# Side-chain changes in a nanobody against a DUF1259 protein

The target was a DUF1259 domain-containing protein from Bacillales.

Target sequence: MPVDVLFESLDQSGHALCLAEIALLEEEIPRFMHSIIQQGMIVSALHNHWLYTRPTVMYIHIQSVEPPINFAKKIASSFSSLSSYPVA

Starting nanobody, numbered sequentially along the chain: DVQLVESGGGLVQPGGSLRLSCAASGFISSLYLMGWFRQAPGKEREFIGAIDLYAGITYYAVSEKGRFTISRDNSKNTLYLQMNSLRPEDTAVYYCAASSREDYGLLEREYNYWGQGTLVTVSS

All structures and binding outcomes here were computed, and none was tested by experiment.

## The CDR2 strand and the CDR3 loop

The first step combined T58L in the nanobody's CDR2 with L106W in CDR3, and was predicted to weaken binding greatly. T58 had formed backbone hydrogen bonds with target V3 and V5 and a hydrogen bond to target D4, while L106 lay against target F7 and P68. The variant could not be placed reliably, and neither change could be blamed alone.

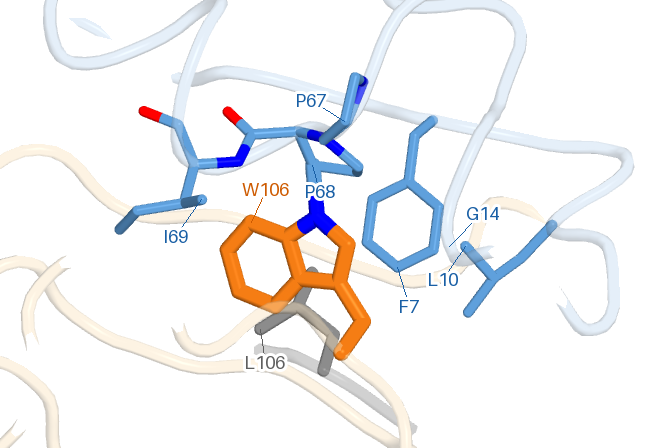
L106W near target F7, L10, P68 and I69, with the old side chain gray, the new one orange and target residues blue. Here and below, any dashes link polar atoms that lie close in one sampled model; some don't hold up in repeat predictions, and the text doesn't count them.

T58P alone also caused a large loss of predicted binding. No dependable pose emerged, but proline lacks an amide hydrogen and restricts the backbone, so it probably disrupted the pairing with the target strand at V3 and V5.

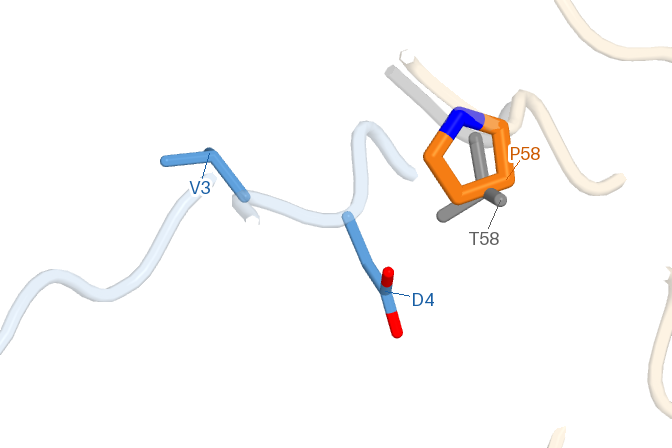
T58P beside target V3 and D4.

Together, the CDR3 changes Y104F and L107E were predicted to weaken binding. Y104 had rested on target I69, and L107 on target L10, Q12 and G14. Removing a hydroxyl or putting a charge against a leucine could each have been costly, but the new arrangement was uncertain.

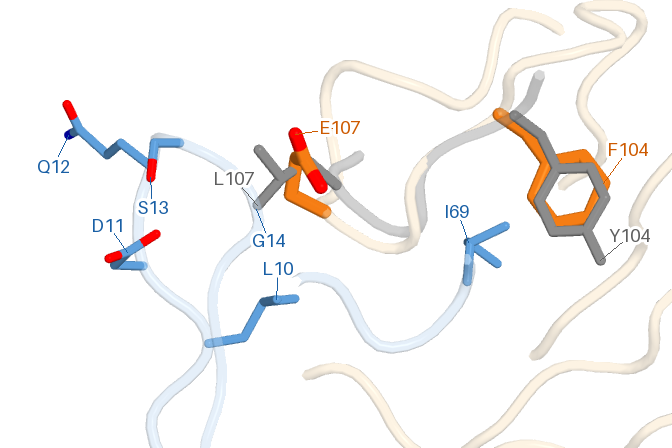
Y104F and L107E with target I69 and the stretch from L10 to G14.

T58S was predicted to strengthen binding, and this variant replaced the starting design as the incumbent, the best so far. Serine kept the backbone bonds to target V3 and V5 but lost the bond to D4, while nanobody G56 gained a backbone bond to target V3. The smaller side chain may have let the strands settle together more easily.

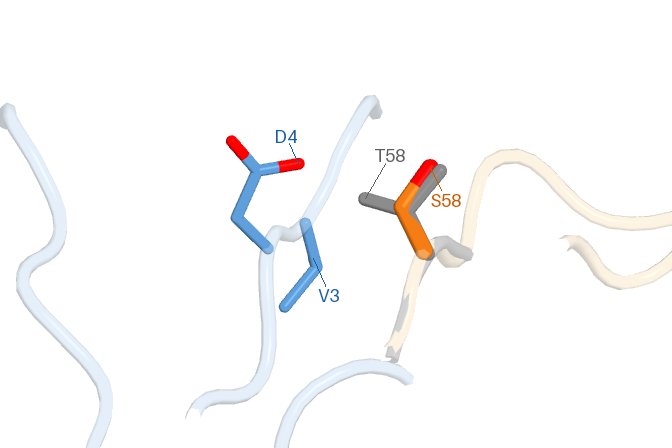
T58S next to target V3 and D4.

Nearby in CDR2, G56F left predicted binding about the same and was not retained. Phenylalanine preserved the backbone bond to target V3 and added packing against P2, a contact near the end of the target chain that apparently offered little.

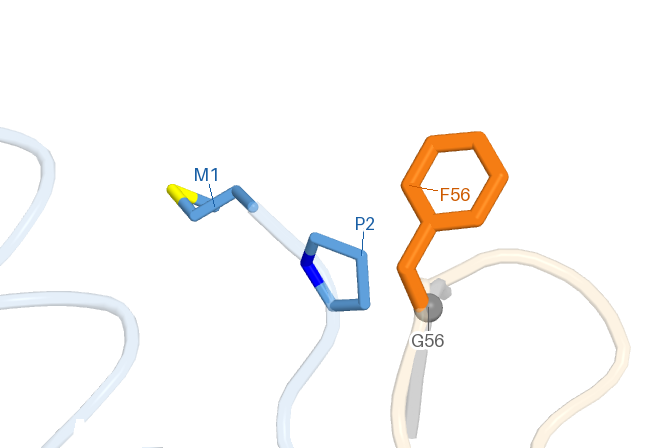
G56F with target M1 and P2.

## Around the target helix

The CDR3 change D103V was predicted to weaken binding sharply. D103 had only grazed target I69, and the variant had no trustworthy pose, so the contacts did not explain the loss. The aspartate may have supported the shape of its own loop.

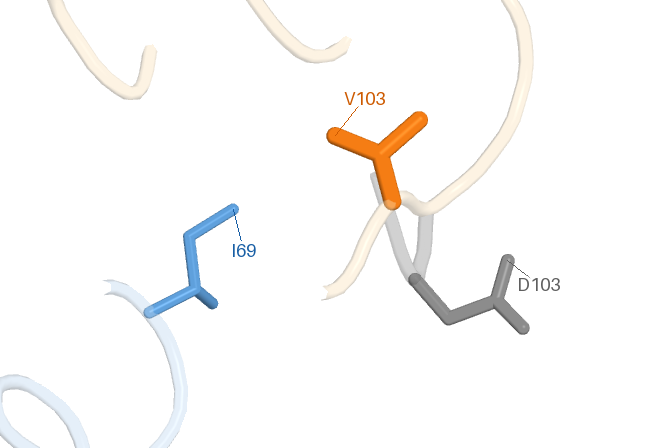
D103V near target I69.

Predicted binding also weakened greatly with Y59E in CDR2. The tyrosine had bridged V5 on the target strand and P68, I69 and A72 on the target helix. Although the variant's placement was uncertain, a charged glutamate seemed a poor substitute for a ring on this nonpolar patch.

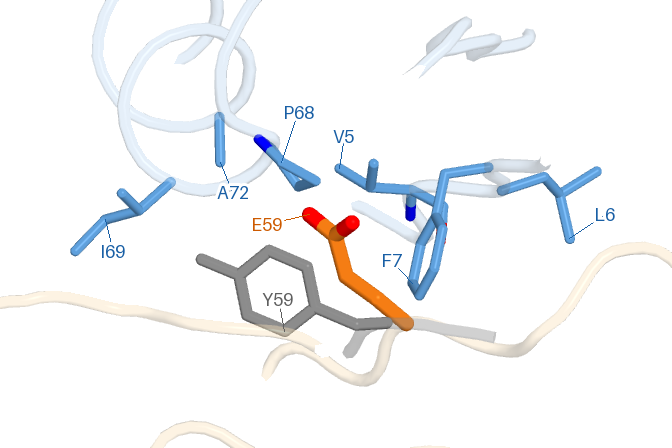
Y59E, laid onto the earlier design's pose, among target V5, P68, I69 and A72.

Pairing S58I with Y104F weakened predicted binding. I58 kept the backbone bonds to target V3 and V5, and F104 still met target I69, now joined by nanobody L106. However, nanobody G56 lost its bond to target V3. Either renewed branching at position 58 or the missing hydroxyl at 104 could have been responsible.

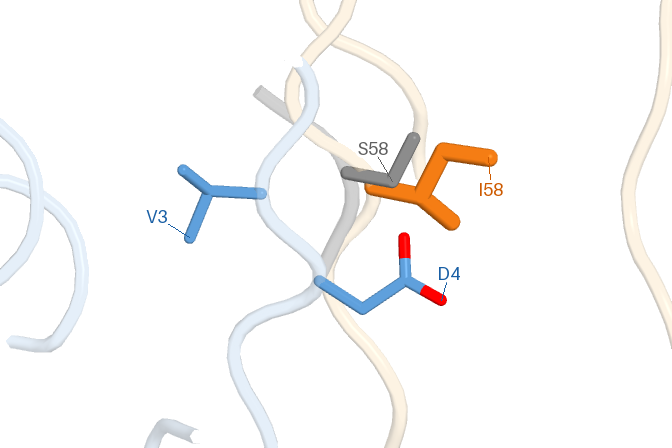
S58I alongside target V3 and D4.

I57W, in CDR2, was predicted to strengthen binding and joined T58S in the incumbent. Isoleucine had packed only against target A72, whereas tryptophan covered A72, K73 and A76 on the helix and reached V3 on the strand. The broad indole ring probably buried enough surface to outweigh the loss of the backbone bond between nanobody G56 and target V3.

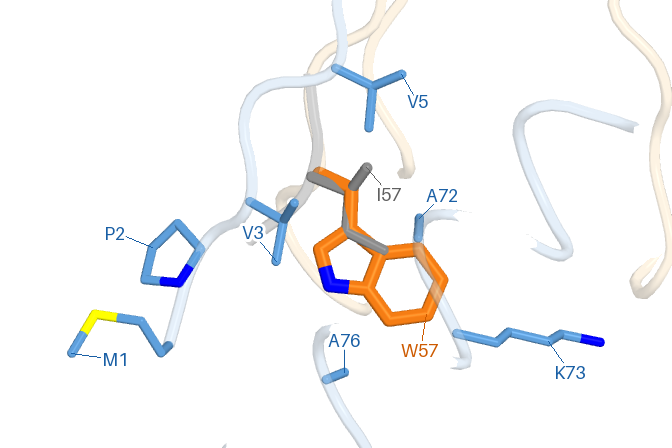
I57W with target V3, A72, K73 and A76.

## CDR3 and the central nonpolar patch

With L107Y, binding was predicted to weaken severely. The incumbent's leucine lay against L10 and Q12 in a target loop. A longer, rigid ring may not have fitted there, although no reliable pose was available to confirm this.

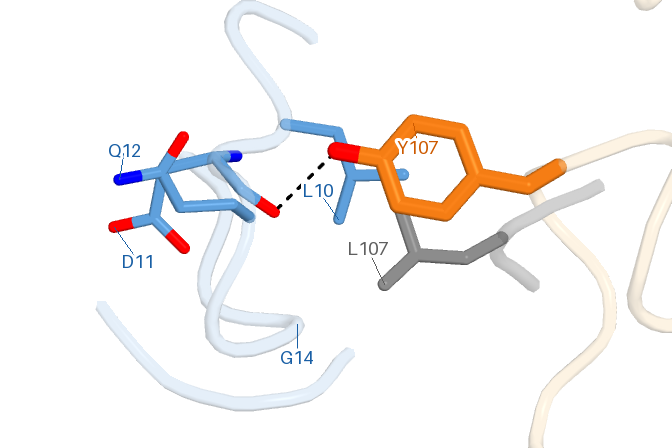
L107Y by target L10, D11, Q12 and G14.

The next step, D103E with L106W, greatly weakened predicted binding. D103 had only brushed target I69 and K73, while L106 sat against target F7 and P68, and the new contacts could not be established. Tryptophan may have been too bulky at 106, but it was never tested alone, and position 103 had already appeared sensitive.

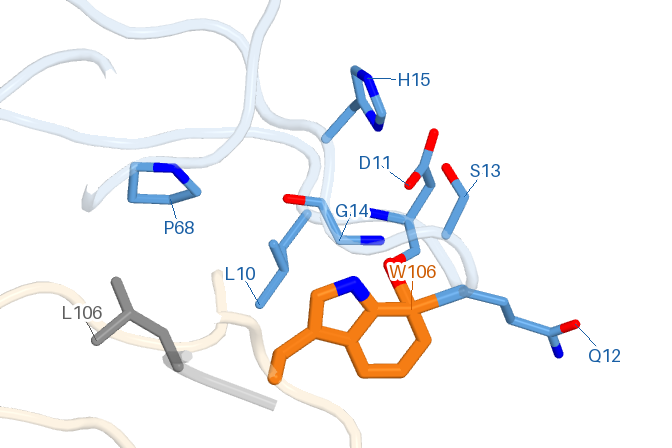
L106W with target P68 and the stretch from L10 to H15.

Y59W was likewise predicted to weaken binding by a wide margin. The tyrosine's fit against target V5, P68, I69 and A72 gave way to an uncertain pose. Taken with Y59E, this suggested that the site depended on size and shape, and that aromatic character alone was insufficient.

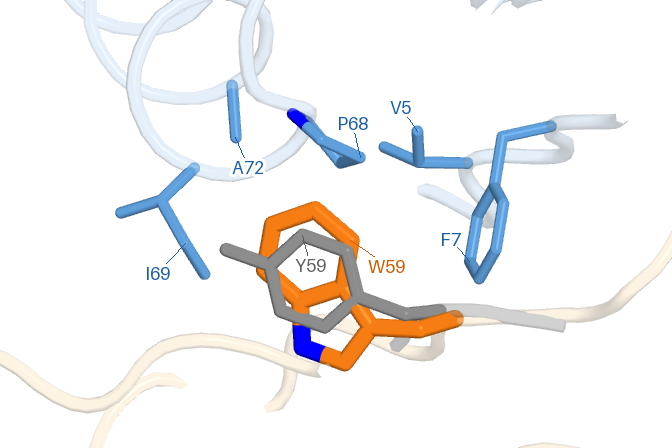
Y59W among target V5, F7, P68, I69 and A72.

## The flanking contacts of CDR2 and CDR3

Y54K made no appreciable difference to predicted binding, so the incumbent stood. Neither side chain at this CDR2 position made lasting contact with the target, which probably explained why a new charge was tolerated.

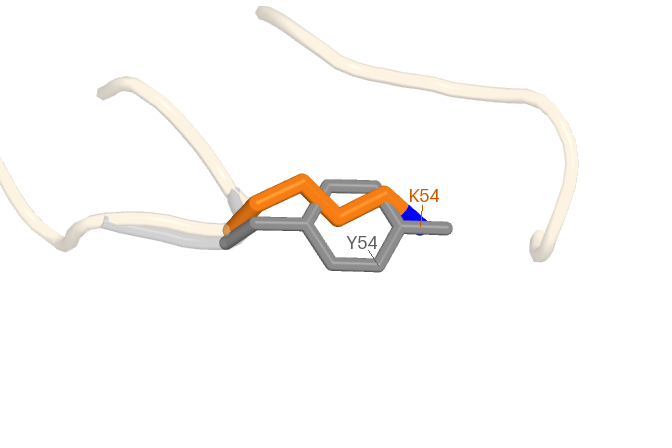
Y54K, with no target residue close enough to be drawn.

Introducing Y104K and L107K together was predicted to weaken binding substantially. K104 scarcely reached target I69, although K107 still lay against target L10 and Q12. Nanobody R109 lost a hydrogen bond to target Q12, W57 exchanged target K73 for V5 and I75, and nanobody Y60 gained contact with target D4. These additions apparently could not offset poorer packing at 104 or the cost of charges near nonpolar groups.

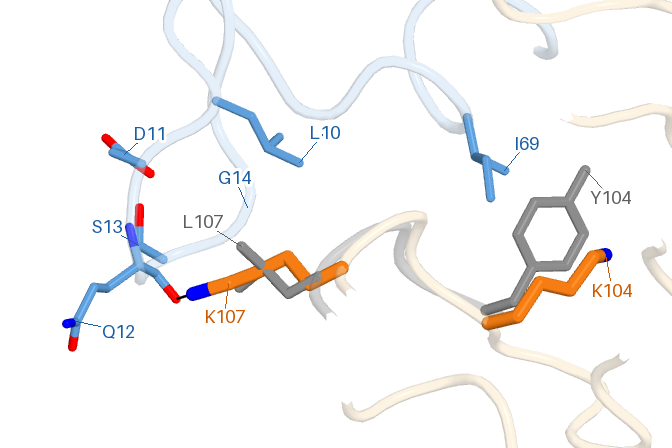
Y104K and L107K with target L10, Q12 and I69.

After G56D, predicted binding was essentially unchanged, and glycine was kept. Glycine had lightly touched target P2, and aspartate made similarly faint contact with P2 and V3. As with G56F, the side chain here seemed to matter little.

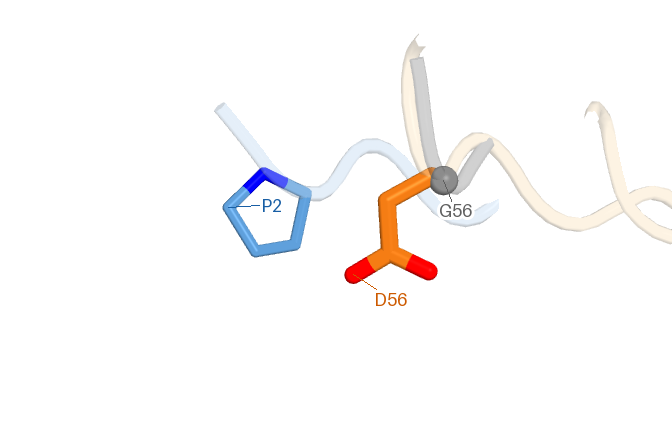
G56D near target P2.

W57D combined with S58Y was predicted to weaken binding drastically. D57 hydrogen-bonded to the backbone of target V3 and still packed against V3 and A72, but no longer covered K73 or A76. Y58 maintained the strand pairing and added packing against target D4. Uncovering the helix was a plausible cause, although the two changes were not separated.

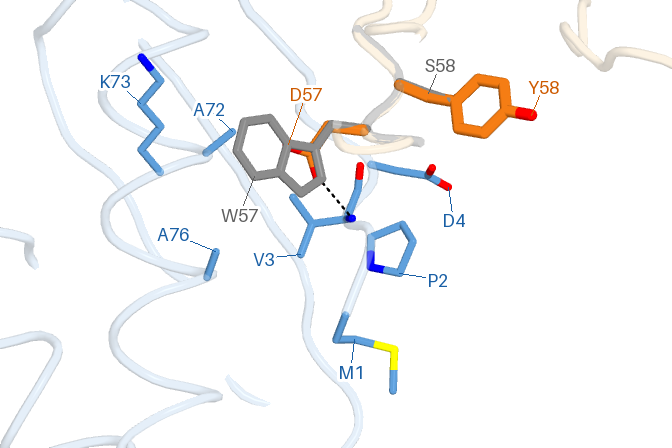
W57D and S58Y with target V3, D4, A72, K73 and A76.

S58H with R109H left predicted binding roughly level, and neither was carried forward. H58 retained the backbone pairing and both packed against and hydrogen-bonded to target D4. In CDR3, H109 gave up the arginine's hydrogen bonds to target Q12. The gain and loss may have cancelled, or both may have been minor.

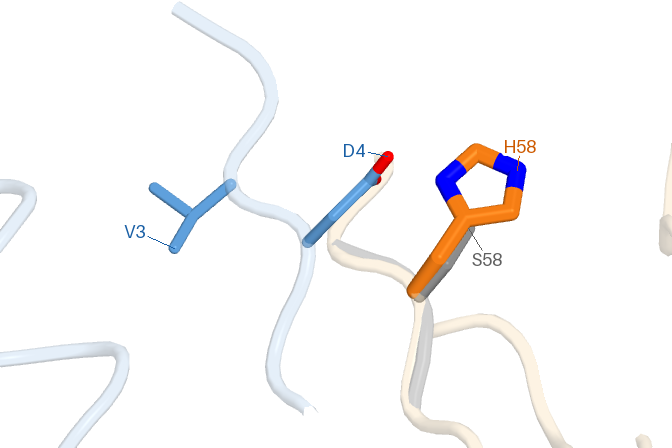
S58H beside target V3 and D4.

On its own, Y104L weakened predicted binding. Leucine still packed against target I69, while nanobody W57 shifted from target K73 to V5 and I75. The contacts gave no clear cause, but tyrosine may have covered I69 or supported CDR3 better than the smaller side chain.

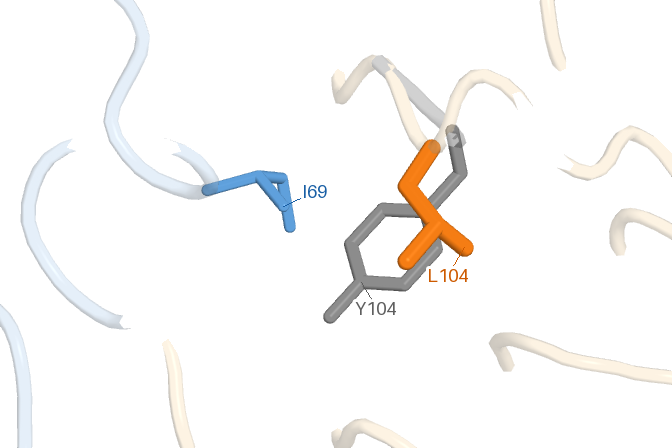
Y104L next to target I69.

I28T in CDR1, made together with L106F in CDR3, was predicted to strengthen binding, and both entered the incumbent. Position 28 had no persistent target contact before or after. F106 met target F7 and P68, as leucine had, and its flat ring may have suited these cyclic side chains better. That made L106F the likelier contributor, although no step isolated it.

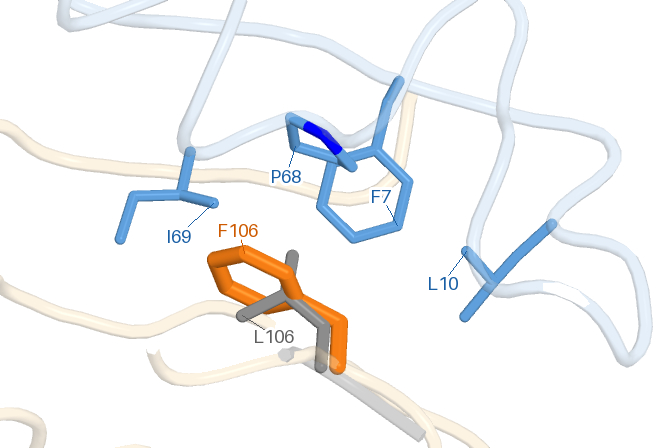
L106F among target F7, L10, P68 and I69.

## The interface as a whole

The best design carried I28T, I57W, T58S and L106F. It was predicted to bind far more strongly than the starting nanobody, and its interface was modelled with confidence.

Final sequence: DVQLVESGGGLVQPGGSLRLSCAASGFTSSLYLMGWFRQAPGKEREFIGAIDLYAGWSYYAVSEKGRFTISRDNSKNTLYLQMNSLRPEDTAVYYCAASSREDYGFLEREYNYWGQGTLVTVSS

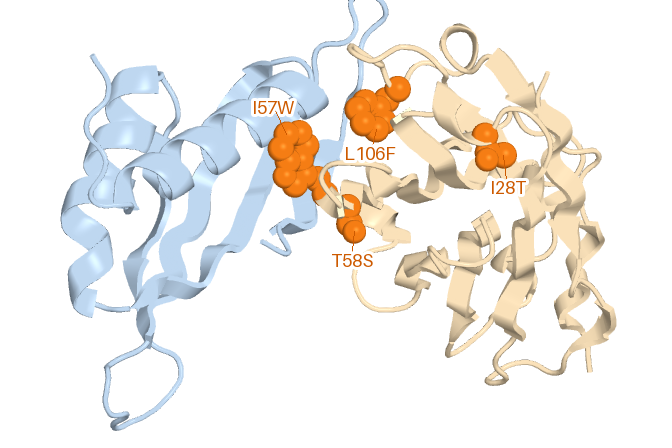
The final complex, with the target pale blue, the nanobody pale orange and side chains that differ from the start as orange spheres.

The predictions favored a binder that paired its backbone with the target strand at V3, V5 and F7, here through nanobody S58, Y60 and V62. Framework residues F47, V62 and K65 added packing along target L6 to E8, but were never varied. Serine was preferred to threonine at position 58. Beside this pairing, the favored side chains were aromatic: tryptophan at 57 over the target helix, tyrosine at 59 between strand and helix, tyrosine at 104 on target I69 and, probably, phenylalanine at 106 against target F7 and P68. Nanobody L107 and D103 were best left in place, whereas positions 54 and 56 tolerated the changes tried.

The predictions argued against proline at 58, glutamate or tryptophan at 59, valine at 103, leucine at 104 and tyrosine at 107. On the less direct evidence of paired changes, they also disfavored tryptophan at 106 and charged side chains at 57, 104 and 107.